# Designing a minibinder against a TetR family regulator

A proline sits just beyond two aromatic residues, in a loop leading into a helix, at one end of this binding site. It belongs to the target, a TetR family transcriptional regulator C-terminal domain-containing protein from Phenylobacterium sp. Every structure and binding effect described here is calculated, and none is measured.

Target sequence: QYFPTKDDLIRALIQADLAEELDLVRLVNEADTLAEGLERTIRLSTTGPENLSSLSLRLEILAEAARNPRIAAEVCEADAQMTAAVADMIARRQQAGEVSADIKPGPAAELILSLFDGMIGRLAFADSDPEALARAATHLILAGLGVTRHPVD

Starting binder, 92 residues: GKETKRIIKLILKYLKKLVKKYKDKFSEEDIEEFYSFIDLPAKKFGVSDIDDDDYDFEIDDDDDVKALIDALPPERQEVFDILLELIKNALN

The predicted pose of the binder on its target:
């Protein structure tokens, strides 16, 4: 007979968050252009008054992971799945010619995800303008991926 | 979106009612722990306050709450299934 524990609840929360994040990647993959997909999904990721409570939960999970190897493994696996999904997203756009051939999808995915982690922290505590920060993040990511704004006619 | 948050709020309200209904069977530490468990998905899904659209529905039994859980996106259902079972297992 199954008796759930606090660890099971935390695992389920990690998995719910991963599913939402993977759905954002799916939306980018389905968008006509990378620019459109990123602009939409970055705005979705940064909206709402719940940013501080979302950061608070993330910190609680990380604190538990520091002292609970089962939770640490869940966090690590979820991170690996999200990183792989973002790297695949970049590689697909690279094969389509939209992203520079010089970009290494794996490291690029890690840095993009690091940028989002930092943005969430800034939005929770700093007096940042969410719309301006989202636009700037979109600009930085597109420039870093070598996406051109001046198509050759 | 807004409908999903309303459903989650109803589920969490039932779980708090359940803890209160059976508080004589729980220690103060257990009650605090259950409220902390309920607080985790409230934080995750941004359900921290009563909305203007909040209706005073009474959910009377577990079948009602399971129907609400089943109405959620699949990736969110397990969280609430586990939370319900955590509280109910403590009653035994």
């Amino acid at each position: 007979q199954y008796f759930p524990t606090k660890d099971d609840l935390i695992r389920a929360l990690i998995q719910a968050d991963l599913a939402e994040e993977l759905d954002l990647v799916r939306l980018v993959n389905e968008a006509d252009t990378l620019a459109e997909g990123l602009e939409r999904t970055i705005r979705l990721s940064t909206t709402g008054p719940e940013n501080l409570s979302s950061l608070s939960l993330r910190l609680e999970i990380l604190a538990e992971a520091a002292r609970n190897p089962r939770i640490a493994a869940e966090v690590c696996e979820a991170d690996a799945q999200m990183t792989a999904a973002v790297a695949d997203m970049i590689a697909r756009r690279q094969q389509a010619g939209e992203v520079s051939a010089d970009i290494k999808p794996g490291p690029a995915a890690e840095l993009i995800l690091s940028l989002f982690d930092g943005m969430i922290g800034r939005l929770a505590f700093a007096d940042s303008d969410p719309e301006a920060l989202a636009r700037a993040a979109t600009h930085l990511i597109l420039a870093g991926l070598g996406v051109t704004r001046h198509p050759v006619d | 979106g807004k409908e999903t948050k309303r459903i989650i709020k109803l589920i969490l309200k039932y779980l708090k009612k359940l803890v209160k209904k059976y508080k004589d069977k729980f220690s103060e530490e257990d009650i605090e722990e259950f409220y902390s468990f309920i607080d985790l998905p409230a934080k995750k899904f941004g359900v921290s306050d009563i909305d203007d659209d909040d209706y005073d529905f009474e959910i009377d039994d577990d079948d009602d709450v399971k129907a609400l859980i089943d109405a959620l996106p699949p990736e969110r259902q397990e969280v609430f299934d586990i939370l319900l079972e955590l509280i109910k297992n403590a009653l035994n």

The binder meets the target mainly through its helices 2 and 4. Each design makes one or two swaps in the current lead, the best-ranked binder so far, and is compared with it.

## Around the target's Pro4

Q: What do G46L, in a binder loop, and N89L, in helix 4, do together?

A: Predicted affinity decreases sharply. Leu89 keeps asparagine's contact with the target's Phe3 and adds Pro4, while Leu46, like the glycine, only grazes the target. The contacts do not explain the drop. The loop may need glycine's flexibility, but neither swap is tested alone.

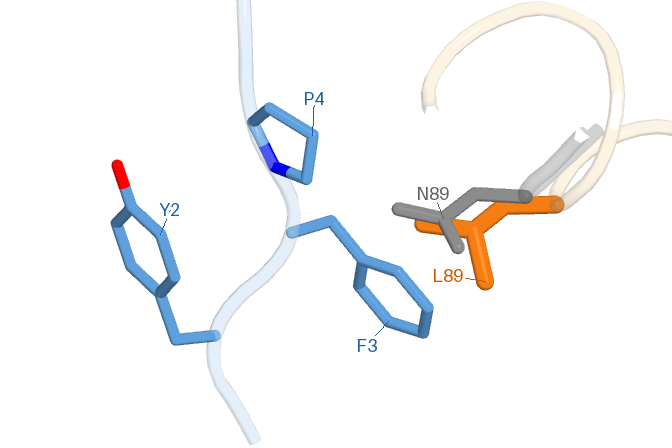
N89L beside target Tyr2, Phe3 and Pro4, with the old side chain gray, the new one orange and target residues blue. Throughout, dashed lines are the polar contacts of just the one model drawn; the discussion ignores those that don't recur across predictions.

Q: How does I82Q, in helix 4, fare?

A: It ranks far worse. Ile82 rests against the target's Pro4, Asp8 and Leu9, whereas the glutamine design yields no reliable model of the complex. A polar amide is probably a poor substitute for branched hydrocarbon between a proline and a leucine.

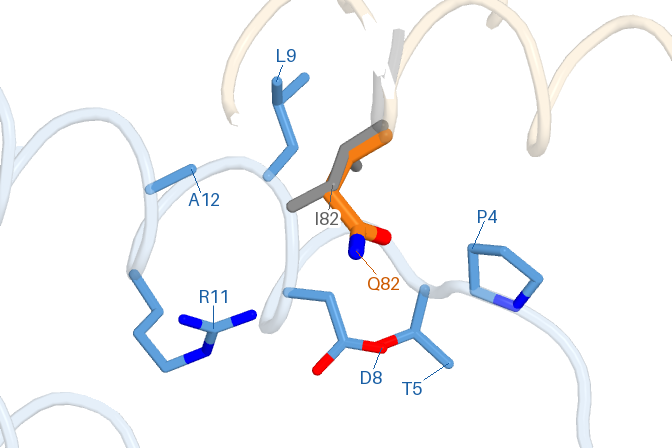
I82Q near target Pro4, Asp8 and Leu9.

Q: And I82R?

A: The calculation strongly disfavors it, again without a dependable pose. Arginine could in principle pair with the target's Asp8, but this position seems to need nonpolar packing more than charge.

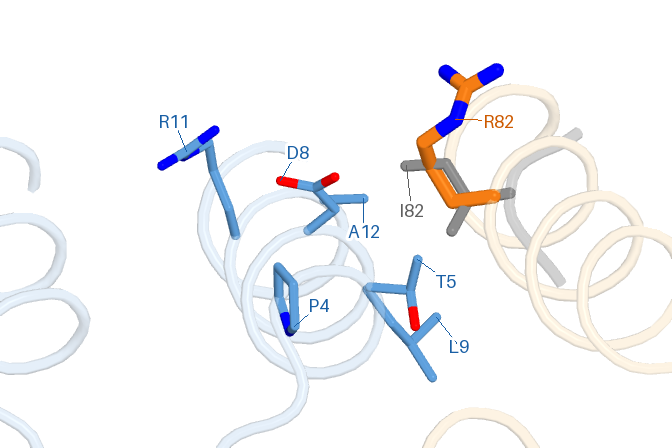
I82R near target Pro4, Asp8, Leu9 and Arg11.

## Along the target's first helix

Q: What follows from K5R, in helix 1, with V79L, in helix 4?

A: Predicted affinity is much lower. In the current lead, Lys5 forms a salt bridge with the target's Glu50, and Val79 lies against its Ala12 and Leu13. The new pose is too uncertain to read. Leucine may crowd a close fit, though the arginine could also be responsible.

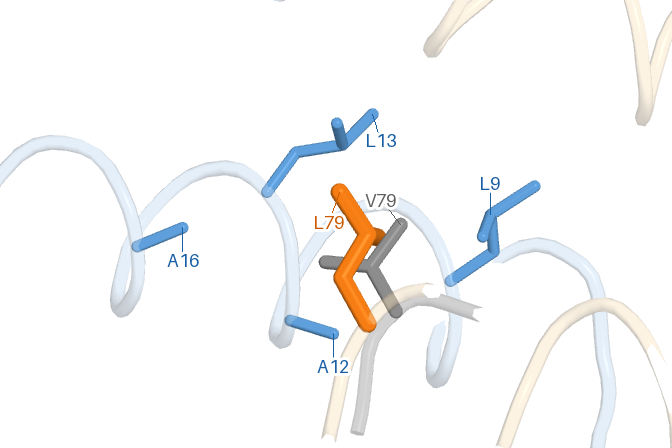
V79L facing target Ala12 and Leu13.

Q: What about E75I with L86H, both in helix 4?

A: This design ranks far worse and cannot be placed with confidence. Glu75 normally touches the target's Ala19, and Leu86 covers Pro4, Thr5 and Leu9. Histidine's polar ring may suit that patch poorly, but its effect cannot be separated from the isoleucine's.

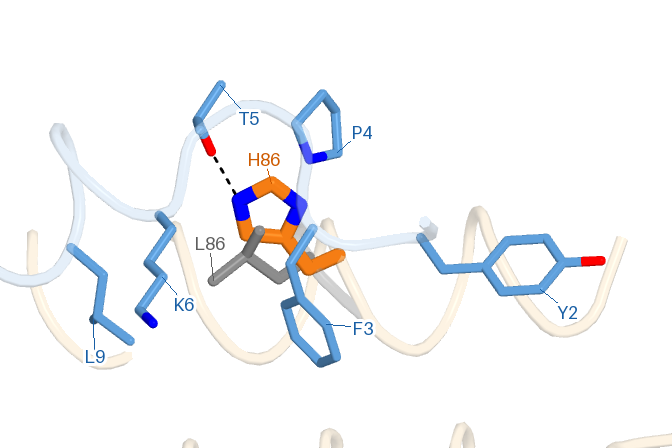
L86H near target Pro4, Thr5 and Leu9.

Q: What does E78L do in the same helix?

A: Predicted affinity decreases. Leucine retains the contact with the target's Ala12 but gives up glutamate's salt bridge to Arg11. Losing that charge pair is a plausible cause, despite added packing between the binder's Lys5 and the target's Glu50.

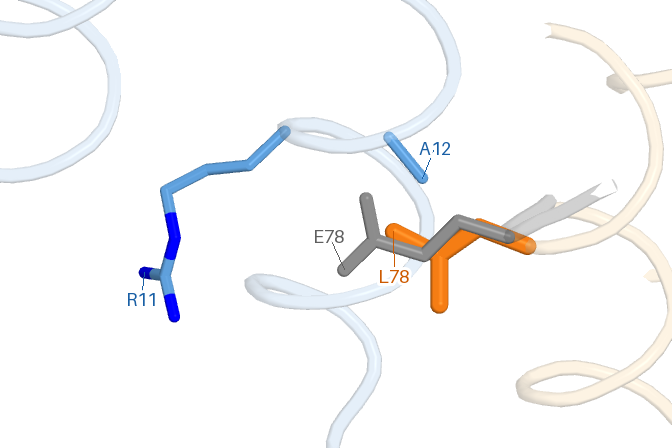
E78L beside target Arg11 and Ala12.

## The target's Leu13, Leu57 and nearby acids

Q: How does the binder respond to K43E and K44Y in helix 2?

A: The pair is disfavored by the calculation. Lys43's salt bridge to the target's Glu60 gives way to two negative charges close together. Tyr44 still packs against Leu13 and Leu57, but loses lysine's bridges to Asp17 and Glu20. Either change could hurt on this acidic surface. The starting binder remains the current lead.

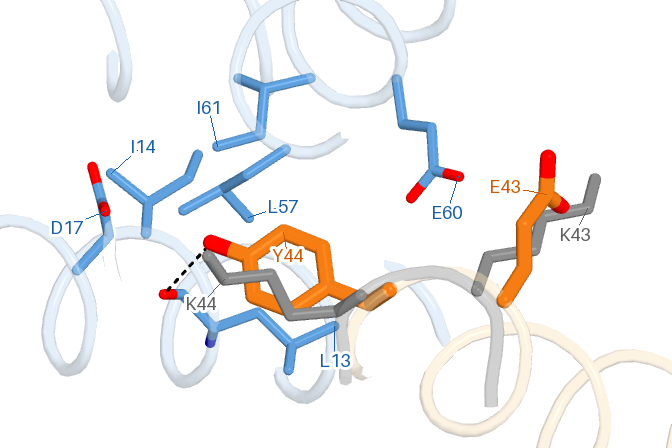
K43E and K44Y near target Leu13, Asp17, Leu57 and Glu60, with the old binder laid onto the new pose.

Q: What is the effect of L40M, also in helix 2?

A: Predicted affinity increases, and the swap is carried forward. Leu40 touches the target's Leu9, Leu13 and Leu57. Met40 keeps the last two, and the binder's Lys43 gains a backbone hydrogen bond with the target's Ser53. Flexible, unbranched methionine may let the helix settle more comfortably.

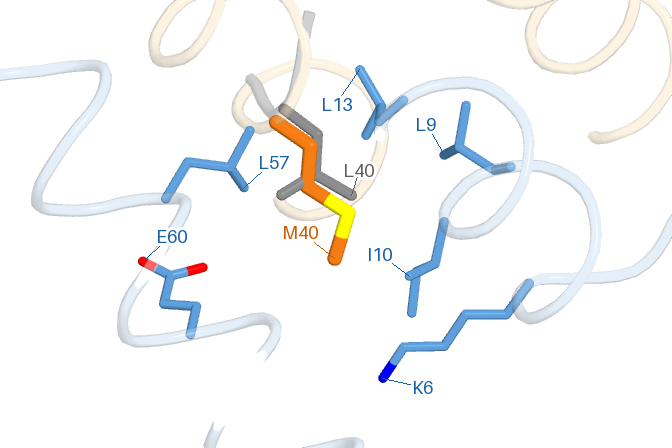
L40M among target Leu9, Leu13 and Leu57.

## Where binder helices 2 and 4 meet the target

Q: With Met40 in place, how does L86Y fare?

A: It ranks worse. Of leucine's partners on the target, Pro4, Thr5 and Leu9, tyrosine keeps only Pro4. The binder's Lys43 also stops packing against the target's Ser53. A large, rigid ring may fit awkwardly here.

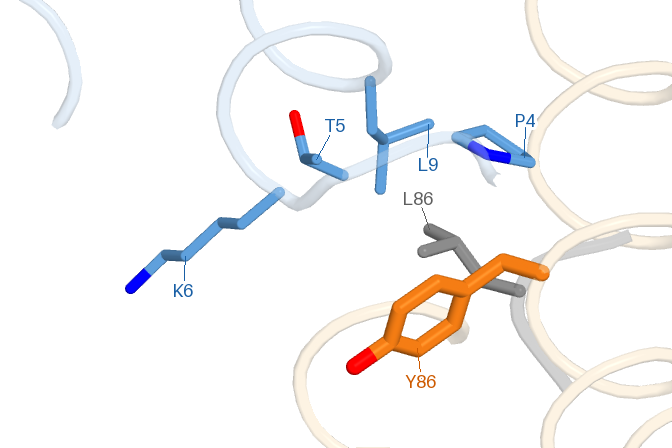
L86Y near target Pro4, Thr5 and Leu9.

Q: What happens when K44A accompanies L86M?

A: The calculation favors this design, which becomes the current lead. Ala44 gives up the bridges to the target's Asp17 and Glu20 and only brushes Leu13 and Leu57. Met86 touches just Pro4, as tyrosine does, so that narrower contact cannot by itself explain tyrosine's result. Elsewhere, the binder's Leu83 packs against the target's Leu9, and Asn89 gains a hydrogen bond to the backbone of the target's Tyr2. Helix 4 may sit better, but neither swap can claim the credit alone.

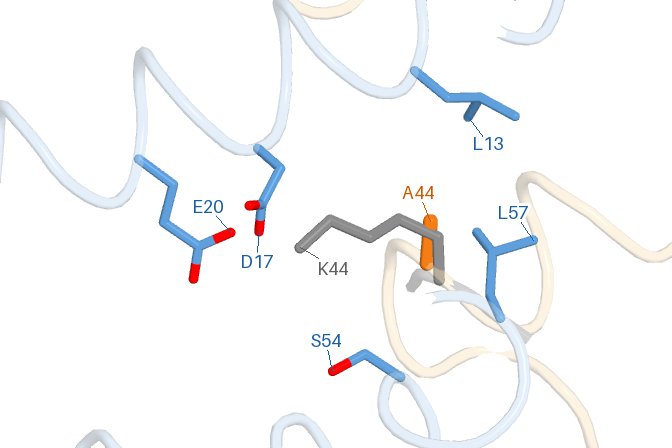
K44A near target Leu13, Asp17, Glu20 and Leu57.

Q: What comes of A44K combined with E75P?

A: Predicted affinity is lower. Lys44 recovers its packing and both salt bridges, and Pro75 touches the target's Ala16 as well as Ala19. The added contacts do not account for a loss. Proline lacks a backbone NH and may disturb helix 4, although it is not tested alone.

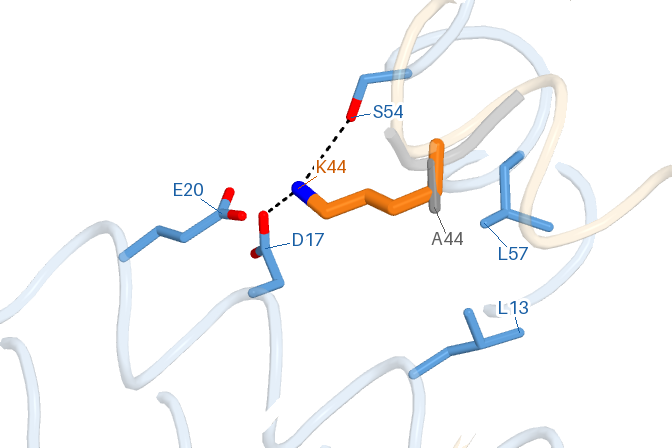
A44K near target Leu13, Asp17, Glu20 and Leu57.

Q: How does F45I, in helix 2, compare with the current lead?

A: It ranks far worse. Phe45 packs against the target's Ala16, while Ile45 merely skims Glu50, and the binder's Lys43 loses contact with the target's Leu57. The aromatic ring may help hold this part of the binder in shape.

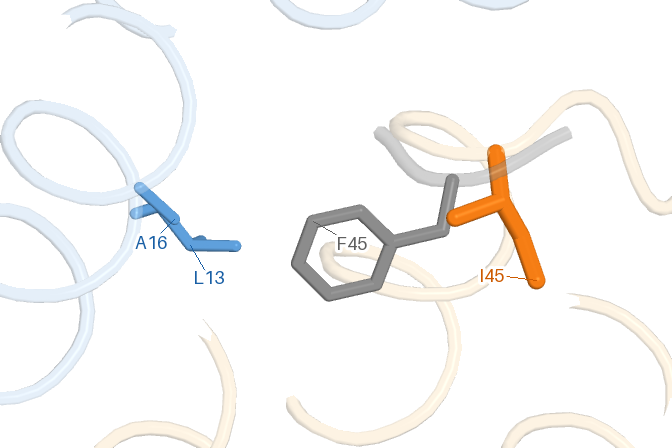
F45I near target Leu13 and Ala16.

Q: What does I82T do in helix 4?

A: Predicted affinity decreases steeply, and no trustworthy pose emerges. Threonine is branched like isoleucine but smaller and polar. Together with the glutamine and arginine results, this suggests that the target's Pro4 and Leu9 need a hydrophobic partner.

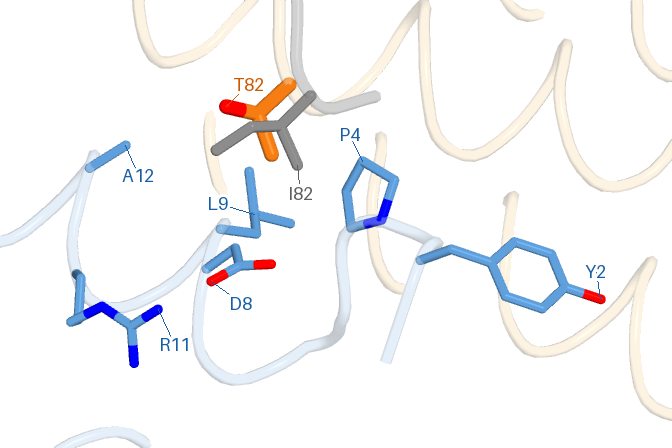
I82T near target Pro4, Asp8 and Leu9.

## The target's Ala16, Asp17 and Glu20

Q: What is the result of A44K with R76Y, in helix 4?

A: Predicted affinity is higher, and both swaps enter the current lead. Lys44 bridges to the target's Asp17 and Glu20 and touches Ala16. Tyr76 trades arginine's salt bridge with Glu20 for a hydrogen bond, and packs against Ala16 and Glu20. The gain comes despite losing the binder's Lys5 bridge to Glu50, its Lys43 contact with Leu57 and its Phe45 contact with Ala16. Lysine and tyrosine may complement each other, one supplying charge and the other cover for the small alanine.

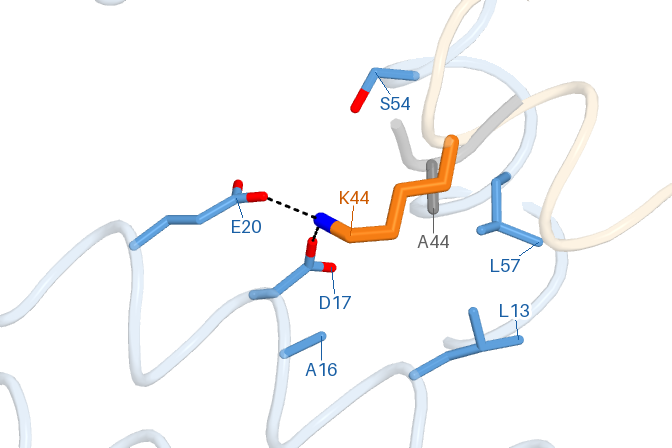
A44K near target Ala16, Asp17 and Glu20.

Q: How do K44V and Y76W fare together?

A: They are strongly disfavored by the calculation. Val44 touches only the target's Leu57, with no salt bridges. Trp76 keeps the hydrogen bond to Glu20 and packs against Leu13 and Ala16, while the binder's Pro41 and Glu75 gain contacts. Lost charge is unlikely to be the whole story, since Ala44 is tolerated earlier. Tryptophan's bulk or valine's weak helix preference may contribute.

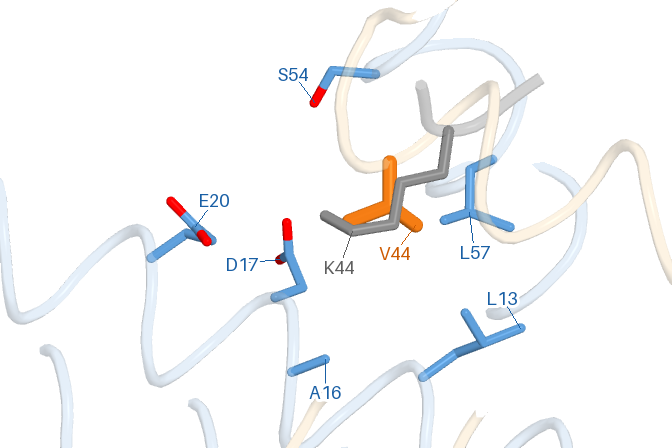
K44V near target Asp17, Glu20 and Leu57.

## What this target wants

The best design carries L40M, R76Y and L86M, with Lys44 restored. It ranks far better than the start, and its interface is predicted with confidence.

Best binder sequence: GKETKRIIKLILKYLKKLVKKYKDKFSEEDIEEFYSFIDMPAKKFGVSDIDDDDYDFEIDDDDDVKALIDALPPEYQEVFDILLEMIKNALN

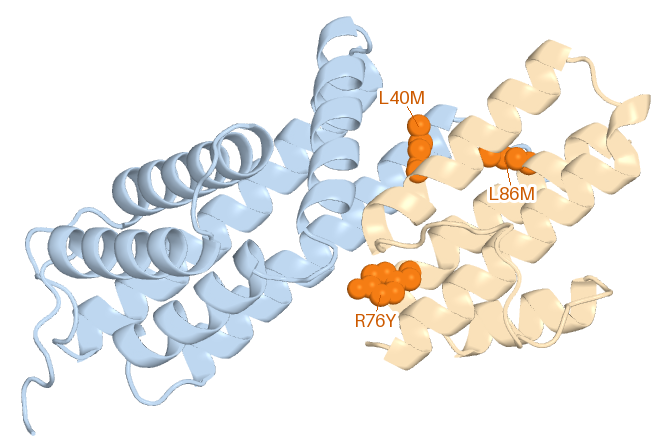
The whole final complex, target pale blue and binder pale orange, with side chains that differ from the start as orange spheres.

The predictions favor a nonpolar center over the target's Pro4, Leu9, Leu13 and Leu57. The binder's Ile82 is the clearest requirement, joined by Phe37, Val79, Leu83 and flexible methionines at 40 and 86. In this design's model, Met40 also reaches the target's Leu9 and Ile10.

Around that center, they favor binder lysines at 43 and 44 facing the target's Glu60, Asp17 and Glu20, although alanine at 44 is tolerated alongside Met86. Tyr76 offers both a ring and a hydrogen bond to the target's Glu20, and Asn89 bonds to the backbone of the target's Tyr2. Glu78 is preferred to leucine, even though its bridge to the target's Arg11 is absent from the last model.

The calculations argue against polar residues at binder position 82, tyrosine at 86 and isoleucine in place of Phe45. With less certainty, because these swaps come in pairs, they also discourage an acid at 43, proline at 75 and larger side chains at 76 and 79.